The target is CutA, a divalent-cation tolerance protein from Alphaproteobacteria. The site combines a helical surface rich in charged side chains with neighbouring loops and strands, and the binder is a 121-residue nanobody.

Target sequence: MTKALLAYTTISDGEEARKLAHLLLTERIIACANILPPHQAIYRDDEDIHEGFEVGLLLKLLPDQETSLRAAIAKYHPYDIPAFLVWDAQTTTQFHEFLKTSCG

Starting nanobody: QVQLVESGGGVVQPGRSLRLSCAASGFIESIYRMGWYRQAPGKQRELVARIYTDGDYINYADSVKGRFTISRDNSKNTMYLQMNSLKPEDTAVYYCAARLKGKFHPGELYWGQGTQVTVSS

Structure prediction before any mutation:
């Protein structure tokens, strides 16, 4: 098993998710984006609890691309402070080769 | 609060043109994108065109590409939809929408009241 990075963010709708995913792929920051089905989001906003809908975006990349991903999210994501969560992941050698040829 | 007022709808023959306008007022400084949606009787509301306030990105539904053009006049806080080569299937109520920039989550989404476009012989 070799190391990869899984990143997660949320965005307002599928068209925004596609736009962001294409930018990240075009800049070779990520190898793959999974745009998840819309989901209900329940969250605190100041003193109140709000409900809405968002789309989740799972991103697969190399660990050494995390800094570039953070910068791109800050630049292109439509929220001021979007969710940006990362996990270390183990993957197969063959899938890691895919990540290497797609990122950088 | 943001208010959106559409105008320019009407009845036209196939092949003709209409220009829709959407005037935005209120706390408009946080709007980061605007768009036109339409809803035909018995159908779901669908995106027609979307424009971002930086002006660099525009998105069109496949059914209107090459016929419709979205634009903004920043001096008037007004968005336009130029609709050329109109077809009967373009008949719908057209709605203007504006989304505010959100902080941690989606900003608020505002809608106009809609303007009817009817394309018939």
């Amino acid at each position: 098993m070799t190391k990869a990075l899984l990143a997660y963010t949320t965005i307002s709708d599928g068209e925004e998710a596609r736009k962001l995913a294409h930018l990240l792929l075009t800049e070779r920051i990520i190898a793959c984006a999974n745009i998840l089905p819309p989901h209900q989001a329940i969250y605190r906003d100041d003193e109140d609890i709000h409900e809405g809908f968002e789309v989740g975006l799972l991103l697969k990349l190399l660990p050494d691309q995390e800094t570039s991903l953070r910068a791109a999210i800050a630049k292109y994501h439509p929220y001021d402070i979007p969710a940006f969560l990362v996990w270390d992941a183990q993957t197969t050698t063959q899938f890691h080769e895919f990540l290497k040829t797609s990122c950088g | 609060q943001v208010q959106l007022v559409e105008s320019g709808g009407g009845v036209v023959q196939p092949g003709r043109s209409l220009r829709l306008s959407c005037a935005a007022s209120g706390f408009i400084e946080s709007i980061y994108r605007m768009g036109w949606y339409r809803q035909a009787p018995g159908k779901q509301r669908e995106l027609v065109a979307r424009i971002y306030t930086d002006g660099d990105y525009i998105n069109y539904a496949d059914s209107v590409k090459g016929r419709f053009t979205i634009s903004r006049d920043n001096s008037k806080n007004t968005m336009y939809l130029q609709m050329n080569s109109l077809k009967p299937e373009d008949t719908a109520v057209y709605y203007c929408a504006a989304r505010l920039k959100g902080k941690f989550h989606p900003g608020e989404l505002y809608w106009g009241q809609g303007t009817q476009v009817t394309v018939s012989s």

All structures and binding effects here are a model's predictions, plausible but not measured. Each trial starts from the incumbent, the best design so far. Target residues are always labelled as such; the rest are the nanobody's.

## Trial 1: positions 99 and 103

For R to T at position 99 and K to W at 103, both in CDR3, predicted binding is much lower. In the incumbent, R99 grazes target S12, while K103 rests on target I81 and makes backbone hydrogen bonds with target D80 and I81. The variant cannot be placed reliably, so the cause stays open.

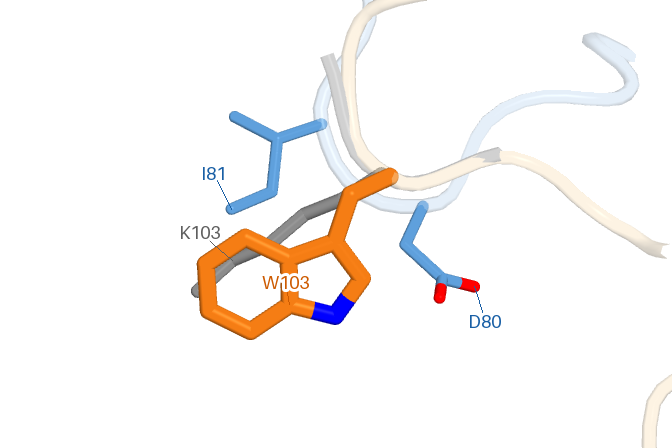
K to W at 103 beside target D80 and I81, with the old side chain gray, the new one orange and target residues blue. Each close-up shows one of several predicted models, with close polar atoms joined by dashes; the text follows the consensus of the predictions, so the two can differ.

## Trial 2: positions 33, 50 and 105

Once R to E at position 33, R to K at 50 and H to M at 105 are introduced, the modelled interaction weakens sharply, leaving no dependable pose. Both arginines originally form salt bridges with target D13, R33 also pairs with target E16, and H105 lies against target Y43. A glutamate facing two carboxylates is plausibly repelled, though any of the substitutions could contribute.

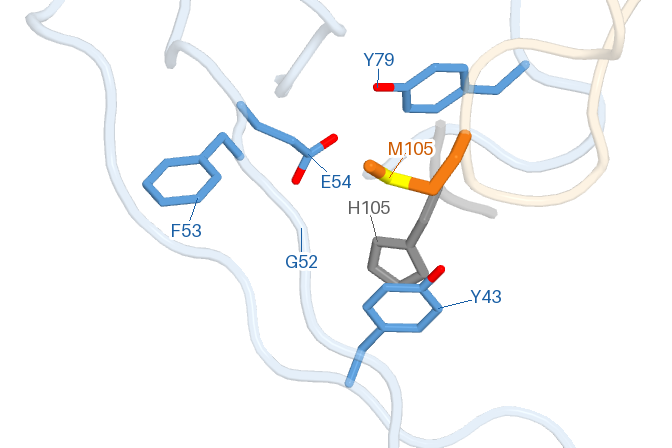
H to M at 105, with target Y43, E54 and Y79.

## Trial 3: position 52

The variant with Y to A at position 52, in CDR2, is predicted to be the weaker binder. Y52 hydrogen-bonds to target E16 and packs against target E16 and K19. Alanine keeps no stable contact, presumably because a methyl group cannot reach the helix.

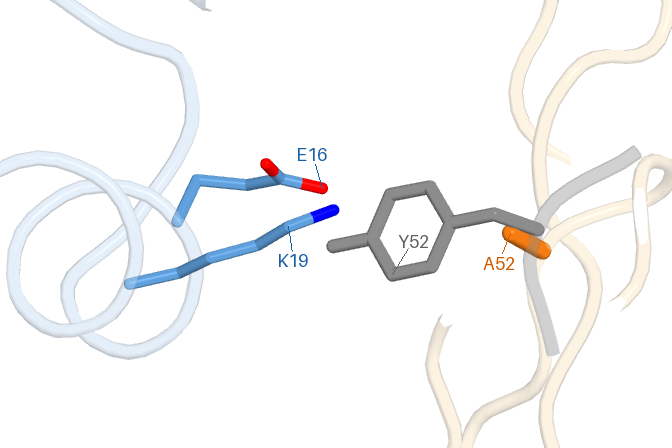
Y to A at 52, with target E16 and K19.

## Trial 4: positions 32 and 105

With Y to N at position 32 and H to L at 105, estimated affinity is far below the incumbent's. Y32, in CDR1, hydrogen-bonds to target E16 and leans on target P78, while H105 meets target Y43. Losing both rings may cost packing, but the new pose is too uncertain to tell.

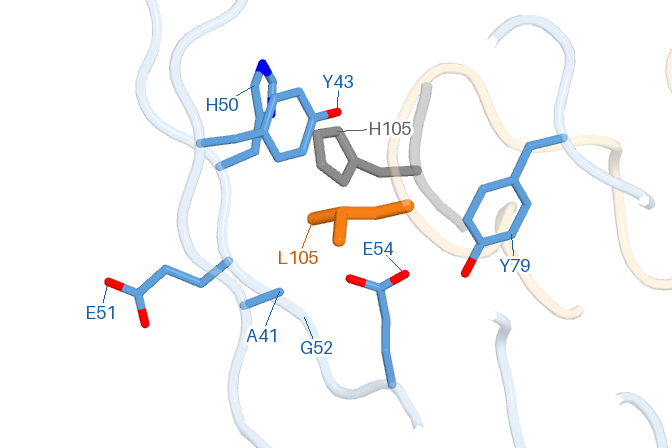
H to L at 105, near target Y43, E54 and Y79.

## Trial 5: position 57

For Y to W at position 57, the computed verdict on binding is neutral, and the incumbent stays. Either ring lies against target K19, whose methylene chain suits an aromatic face. The larger indole finds no additional partner here.

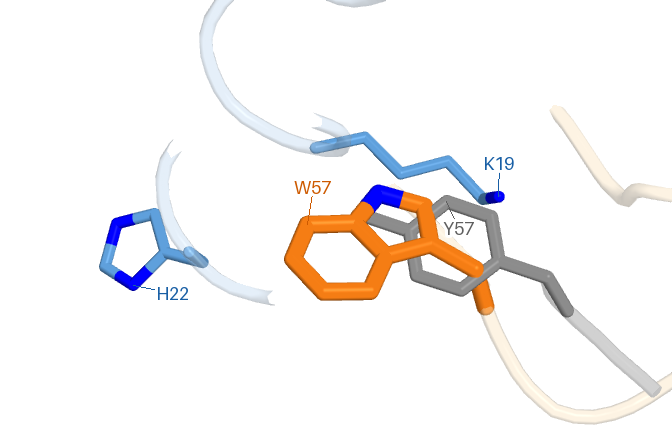
Y to W at 57, with target K19 and H22.

## Trial 6: positions 32, 52 and 57

For Y to M at position 32 with Y to F at both 52 and 57, expected binding is much lower. The three tyrosines cover target E16, K19 and P78, and neither replacement at 32 or 52 can donate the original hydrogen bond to target E16. That is a likely cost, though no trustworthy pose confirms it.

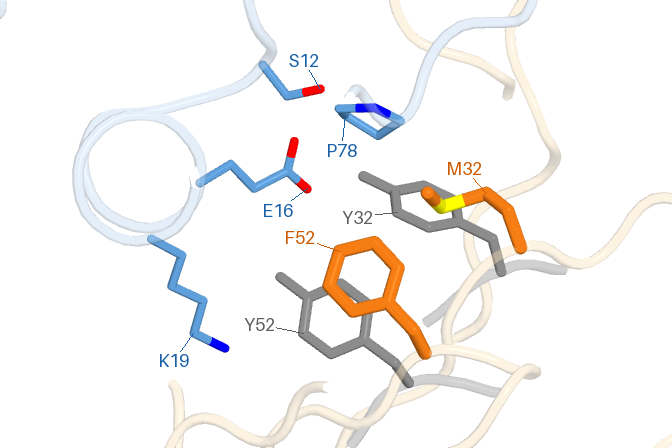
Y to M at 32 and Y to F at 52, with target E16, K19 and P78.

## Trial 7: positions 50, 101 and 105

Once R to K at position 50, K to I at 101 and H to F at 105 are introduced, the predicted interaction weakens greatly. Isoleucine cannot keep the K101 salt bridge to target D80, and the other substitutions may disturb contacts with target D13 and Y43. The variant has no well-defined placement, and these effects cannot be separated.

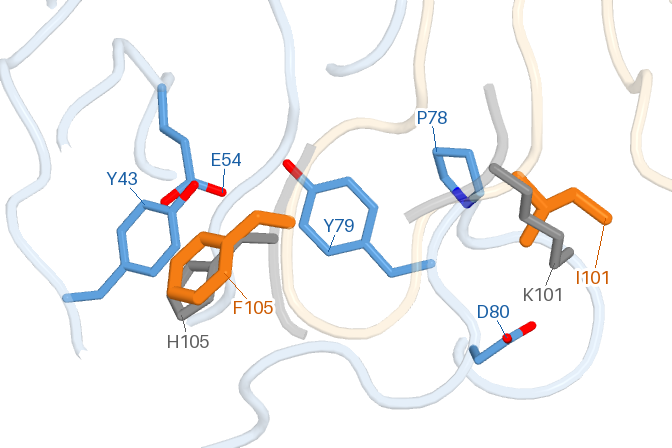
K to I at 101 and H to F at 105, with target Y43, Y79 and D80.

## Trial 8: position 32

The variant with Y to F at position 32 is modelled as the weaker binder, and its pose becomes uncertain. Only the hydroxyl that bonds to target E16 is removed, which suggests that this position needs a polar group as well as a ring.

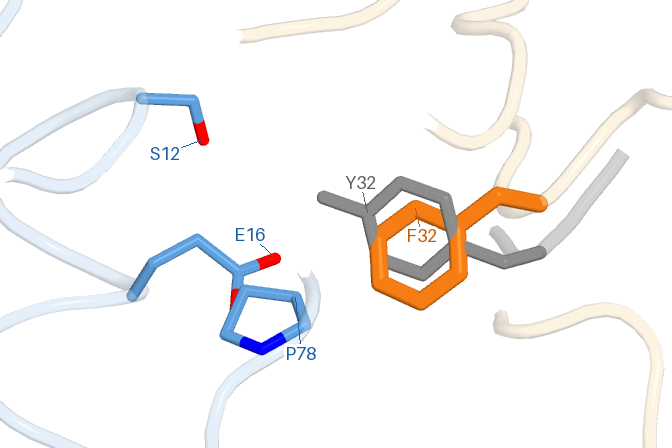
Y to F at 32, with target S12, E16 and P78.

## Trial 9: positions 99 and 105

With R to S at position 99 and H to Y at 105, estimated affinity is lower than the incumbent's. Y105 keeps target Y43 and adds packing against target E54. However, S99 gives up a glancing contact with target S12, and R50 loses its salt bridge to target D13. The added packing apparently does not compensate.

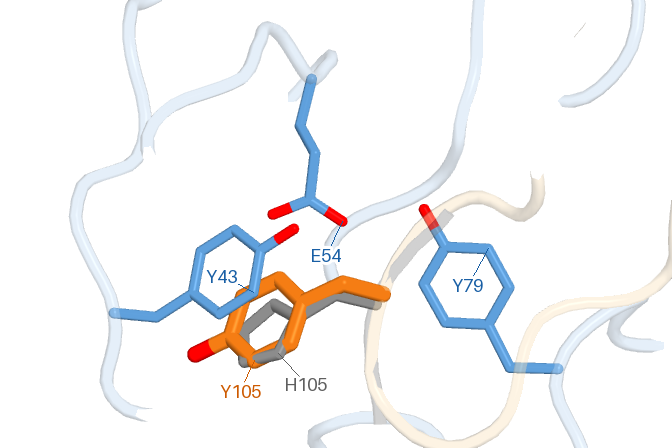
H to Y at 105, with target Y43, E54 and Y79.

## Trial 10: positions 101 and 106

For K to M at position 101 and P to H at 106, the predicted verdict is strongly unfavorable. Methionine lacks the charge that pairs K101 with target D80, and histidine may fit poorly where proline nestles among target S12, E54 and Y79. No reliable pose emerges to test either idea.

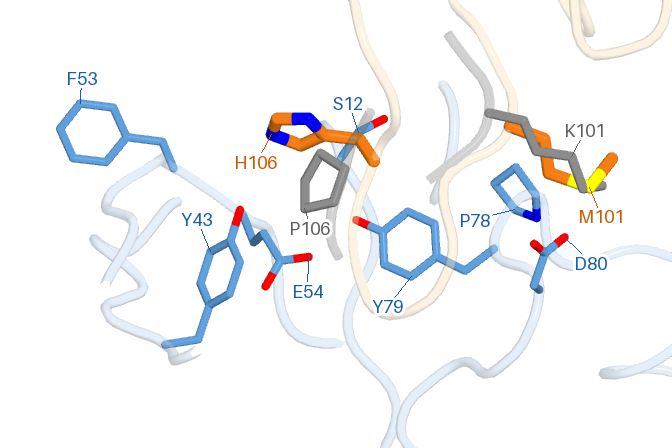
K to M at 101 and P to H at 106, with target S12, E54, Y79 and D80.

## Trial 11: positions 32 and 50

For Y to H at position 32 and R to A at 50, computed binding is about steady, so the starting design remains the incumbent. H32, another polar ring, retains the hydrogen bond to target E16 and the contact with target P78. A50 cannot pair with target D13, but R99 takes over that salt bridge, which may cushion the loss. L47 gains packing against target E15, while K101 and K103 lose theirs on target D80 and I81.

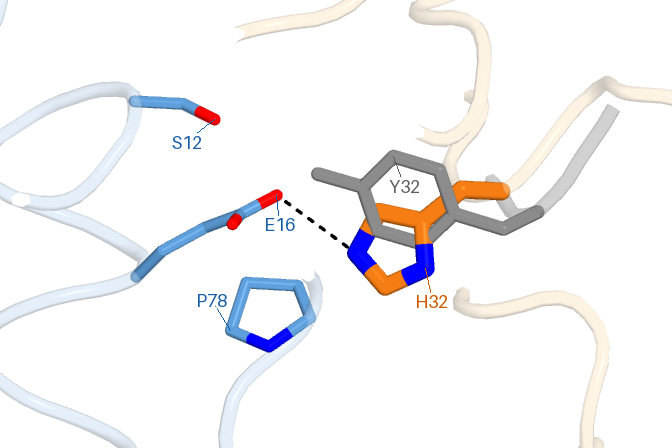
Y to H at 32, with target S12, E16 and P78.

## Trial 12: positions 33 and 57

Once R to F at position 33 and Y to Q at 57 are introduced, the modelled interaction strengthens, and this variant becomes the incumbent. F33 only brushes target D13 and E16, where arginine makes salt bridges, and Q57 trades packing for a hydrogen bond to target K19. R50 now pairs with target E16 and lies against target E15. Another arginine can apparently serve this acidic patch, though neither substitution can be credited alone.

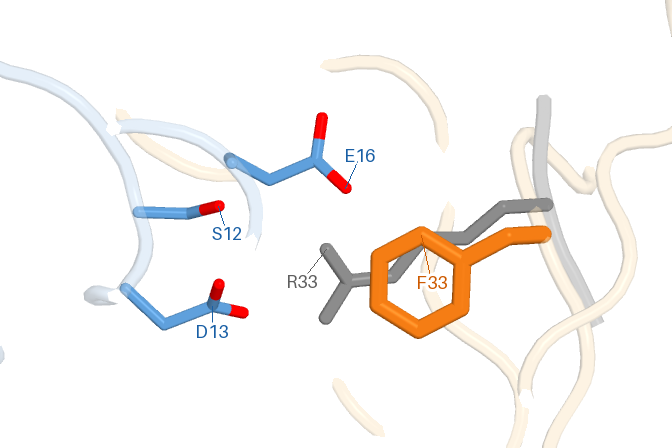
R to F at 33, with target S12, D13 and E16.

## Trial 13: positions 55, 57 and 104

The variant with G to S at position 55, Q to W at 57 and F to Y at 104 is predicted to be the stronger binder and is carried forward. W57 hydrogen-bonds to target E15 and spreads over target K19 and H22. S55 skims target K19, and Y104 stays on target I81.

Nearby, Y32 gains a hydrogen bond and D54 a salt bridge to target K19, while Y32, R50 and Y52 lose polar links to target E16. Since tryptophan merely matches tyrosine in trial 5, any benefit from it may depend on its neighbours.

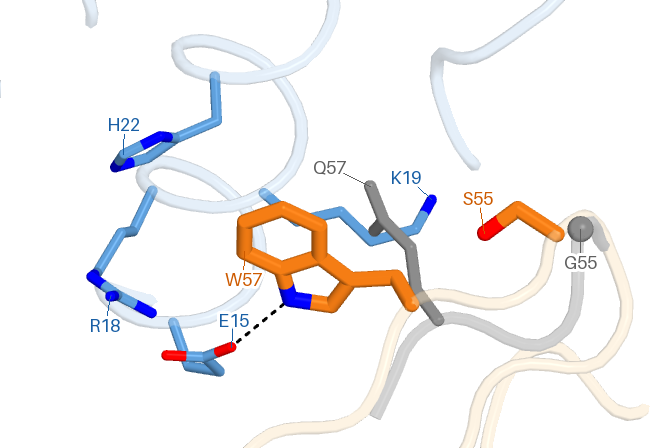
Q to W at 57 and G to S at 55, with target E15, K19 and H22 and the old binder overlaid on the new pose.

## Trial 14: positions 101 and 102

With K to V at position 101 and G to V at 102, estimated affinity falls far below the incumbent's. Position 101 touches the target only lightly either way. G102 makes backbone hydrogen bonds with target P78 and D80, and valine keeps only the latter. V102 also presses on target Y79, while P106 exchanges that contact for target Y43. A branched side chain may distort a loop that relies on glycine's flexibility.

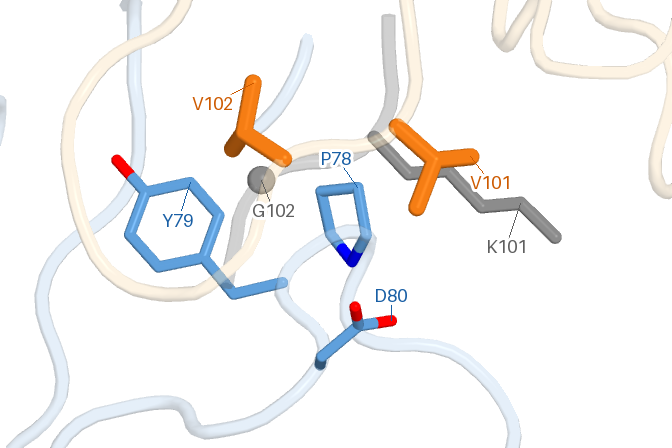
K to V at 101 and G to V at 102, with target P78, Y79 and D80.

## Trial 15: positions 55, 57 and 99

For S to K at position 55, W to L at 57 and R to A at 99, predicted binding is much lower, with no credible pose. In this incumbent, R99 forms salt bridges with target D13 and E16, which alanine cannot do. Leucine cannot hydrogen-bond to target E15, and K55 brings positive charge near target K19. Each could hurt.

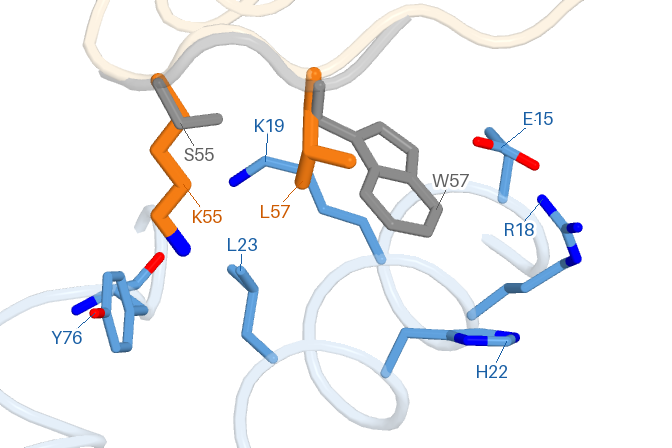
W to L at 57 and S to K at 55, overlaid on the earlier design's pose, with target E15, K19 and H22.

## Trial 16: positions 52 and 102

Once Y to N at position 52 and G to R at 102 are introduced, the computed interaction weakens severely. The ring against target K19 is gone, and a long side chain enters where the backbone meets target P78 and D80. Crowding is plausible, but the variant's placement is unresolved.

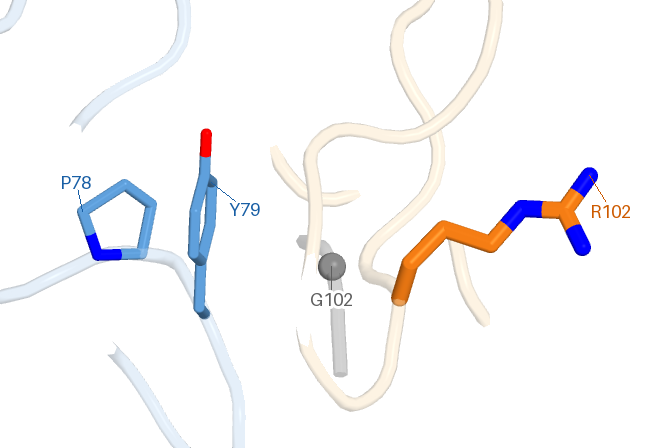
G to R at 102, with target P78 and Y79.

## Trial 17: position 33

The variant with F to W at position 33 is expected to be the stronger binder and becomes the incumbent. Like F33 in the preceding incumbent, W33 packs against target E16, but it also hydrogen-bonds to it. This substitution stands alone, and the likely explanation is that the indole NH offers the carboxylate a donor that phenylalanine lacks.

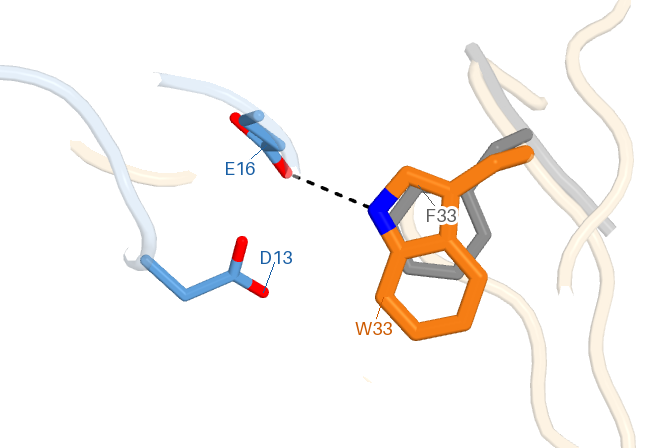
F to W at 33, with target D13 and E16.

## Trial 18: positions 52 and 106

With Y to F at position 52 and P to T at 106, estimated affinity is lower than the incumbent's. F52 keeps target K19 and adds packing against target E16. T106 gains hydrogen bonds with target S12 and Y79 but loses proline's packing against target E54 and Y79, and W57 loses its bond to target E15. Proline's shape may matter more than the new bonds, although its effect is not isolated.

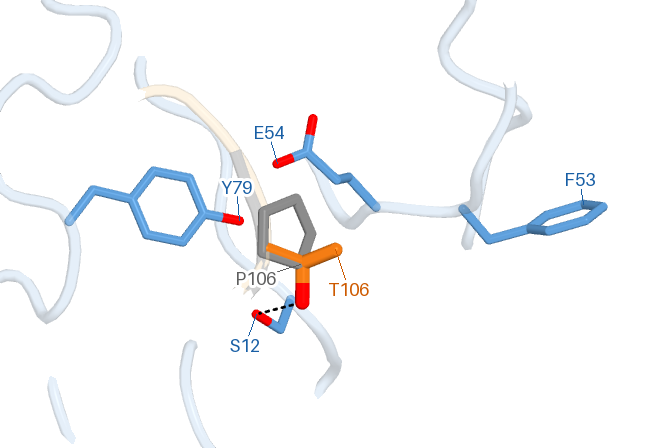
P to T at 106, with target S12, E54 and Y79.

## The resulting design

The best design comes from trial 17 and is predicted to bind far better than the start. It carries R to W at position 33, G to S at 55, Y to W at 57 and F to Y at 104.

Final nanobody: QVQLVESGGGVVQPGRSLRLSCAASGFIESIYWMGWYRQAPGKQRELVARIYTDSDWINYADSVKGRFTISRDNSKNTMYLQMNSLKPEDTAVYYCAARLKGKYHPGELYWGQGTQVTVSS

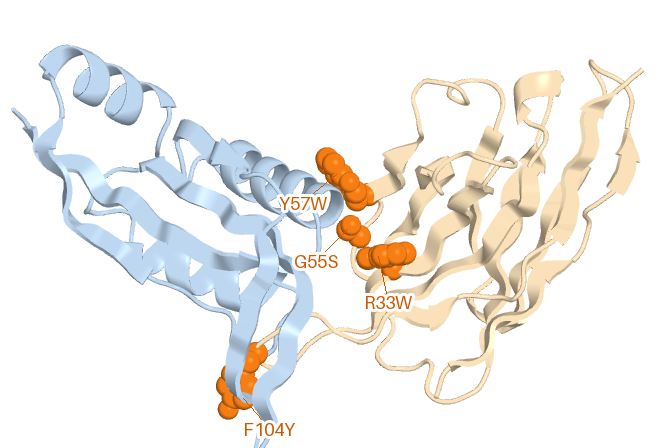
The final complex, with the target pale blue, the binder pale orange and side chains that differ from the start as orange spheres.

Against the target helix bearing E15, E16, K19 and H22, the predictions favor rings that both pack and donate hydrogen bonds: tryptophan at 33 and, less certainly, 57, and tyrosine or perhaps histidine at 32. Y52 adds packing, D54 pairs with target K19, and N59 bonds to target E15. R50 and R99 supply positive charge for target D13 and E16, a duty that can shift between arginines.

Along the target loop from P78 to I81, they favor backbone pairing through G102 and K103, followed by Y104 on target I81, H105 on target Y43 and a compact P106 against target S12, E54 and Y79. They argue against alanine at 52 and a nonpolar ring at 32. On the less direct evidence of combined substitutions, they also disfavor an acid at 33, a small residue at 99, bulk at 102 and replacement of H105 or P106.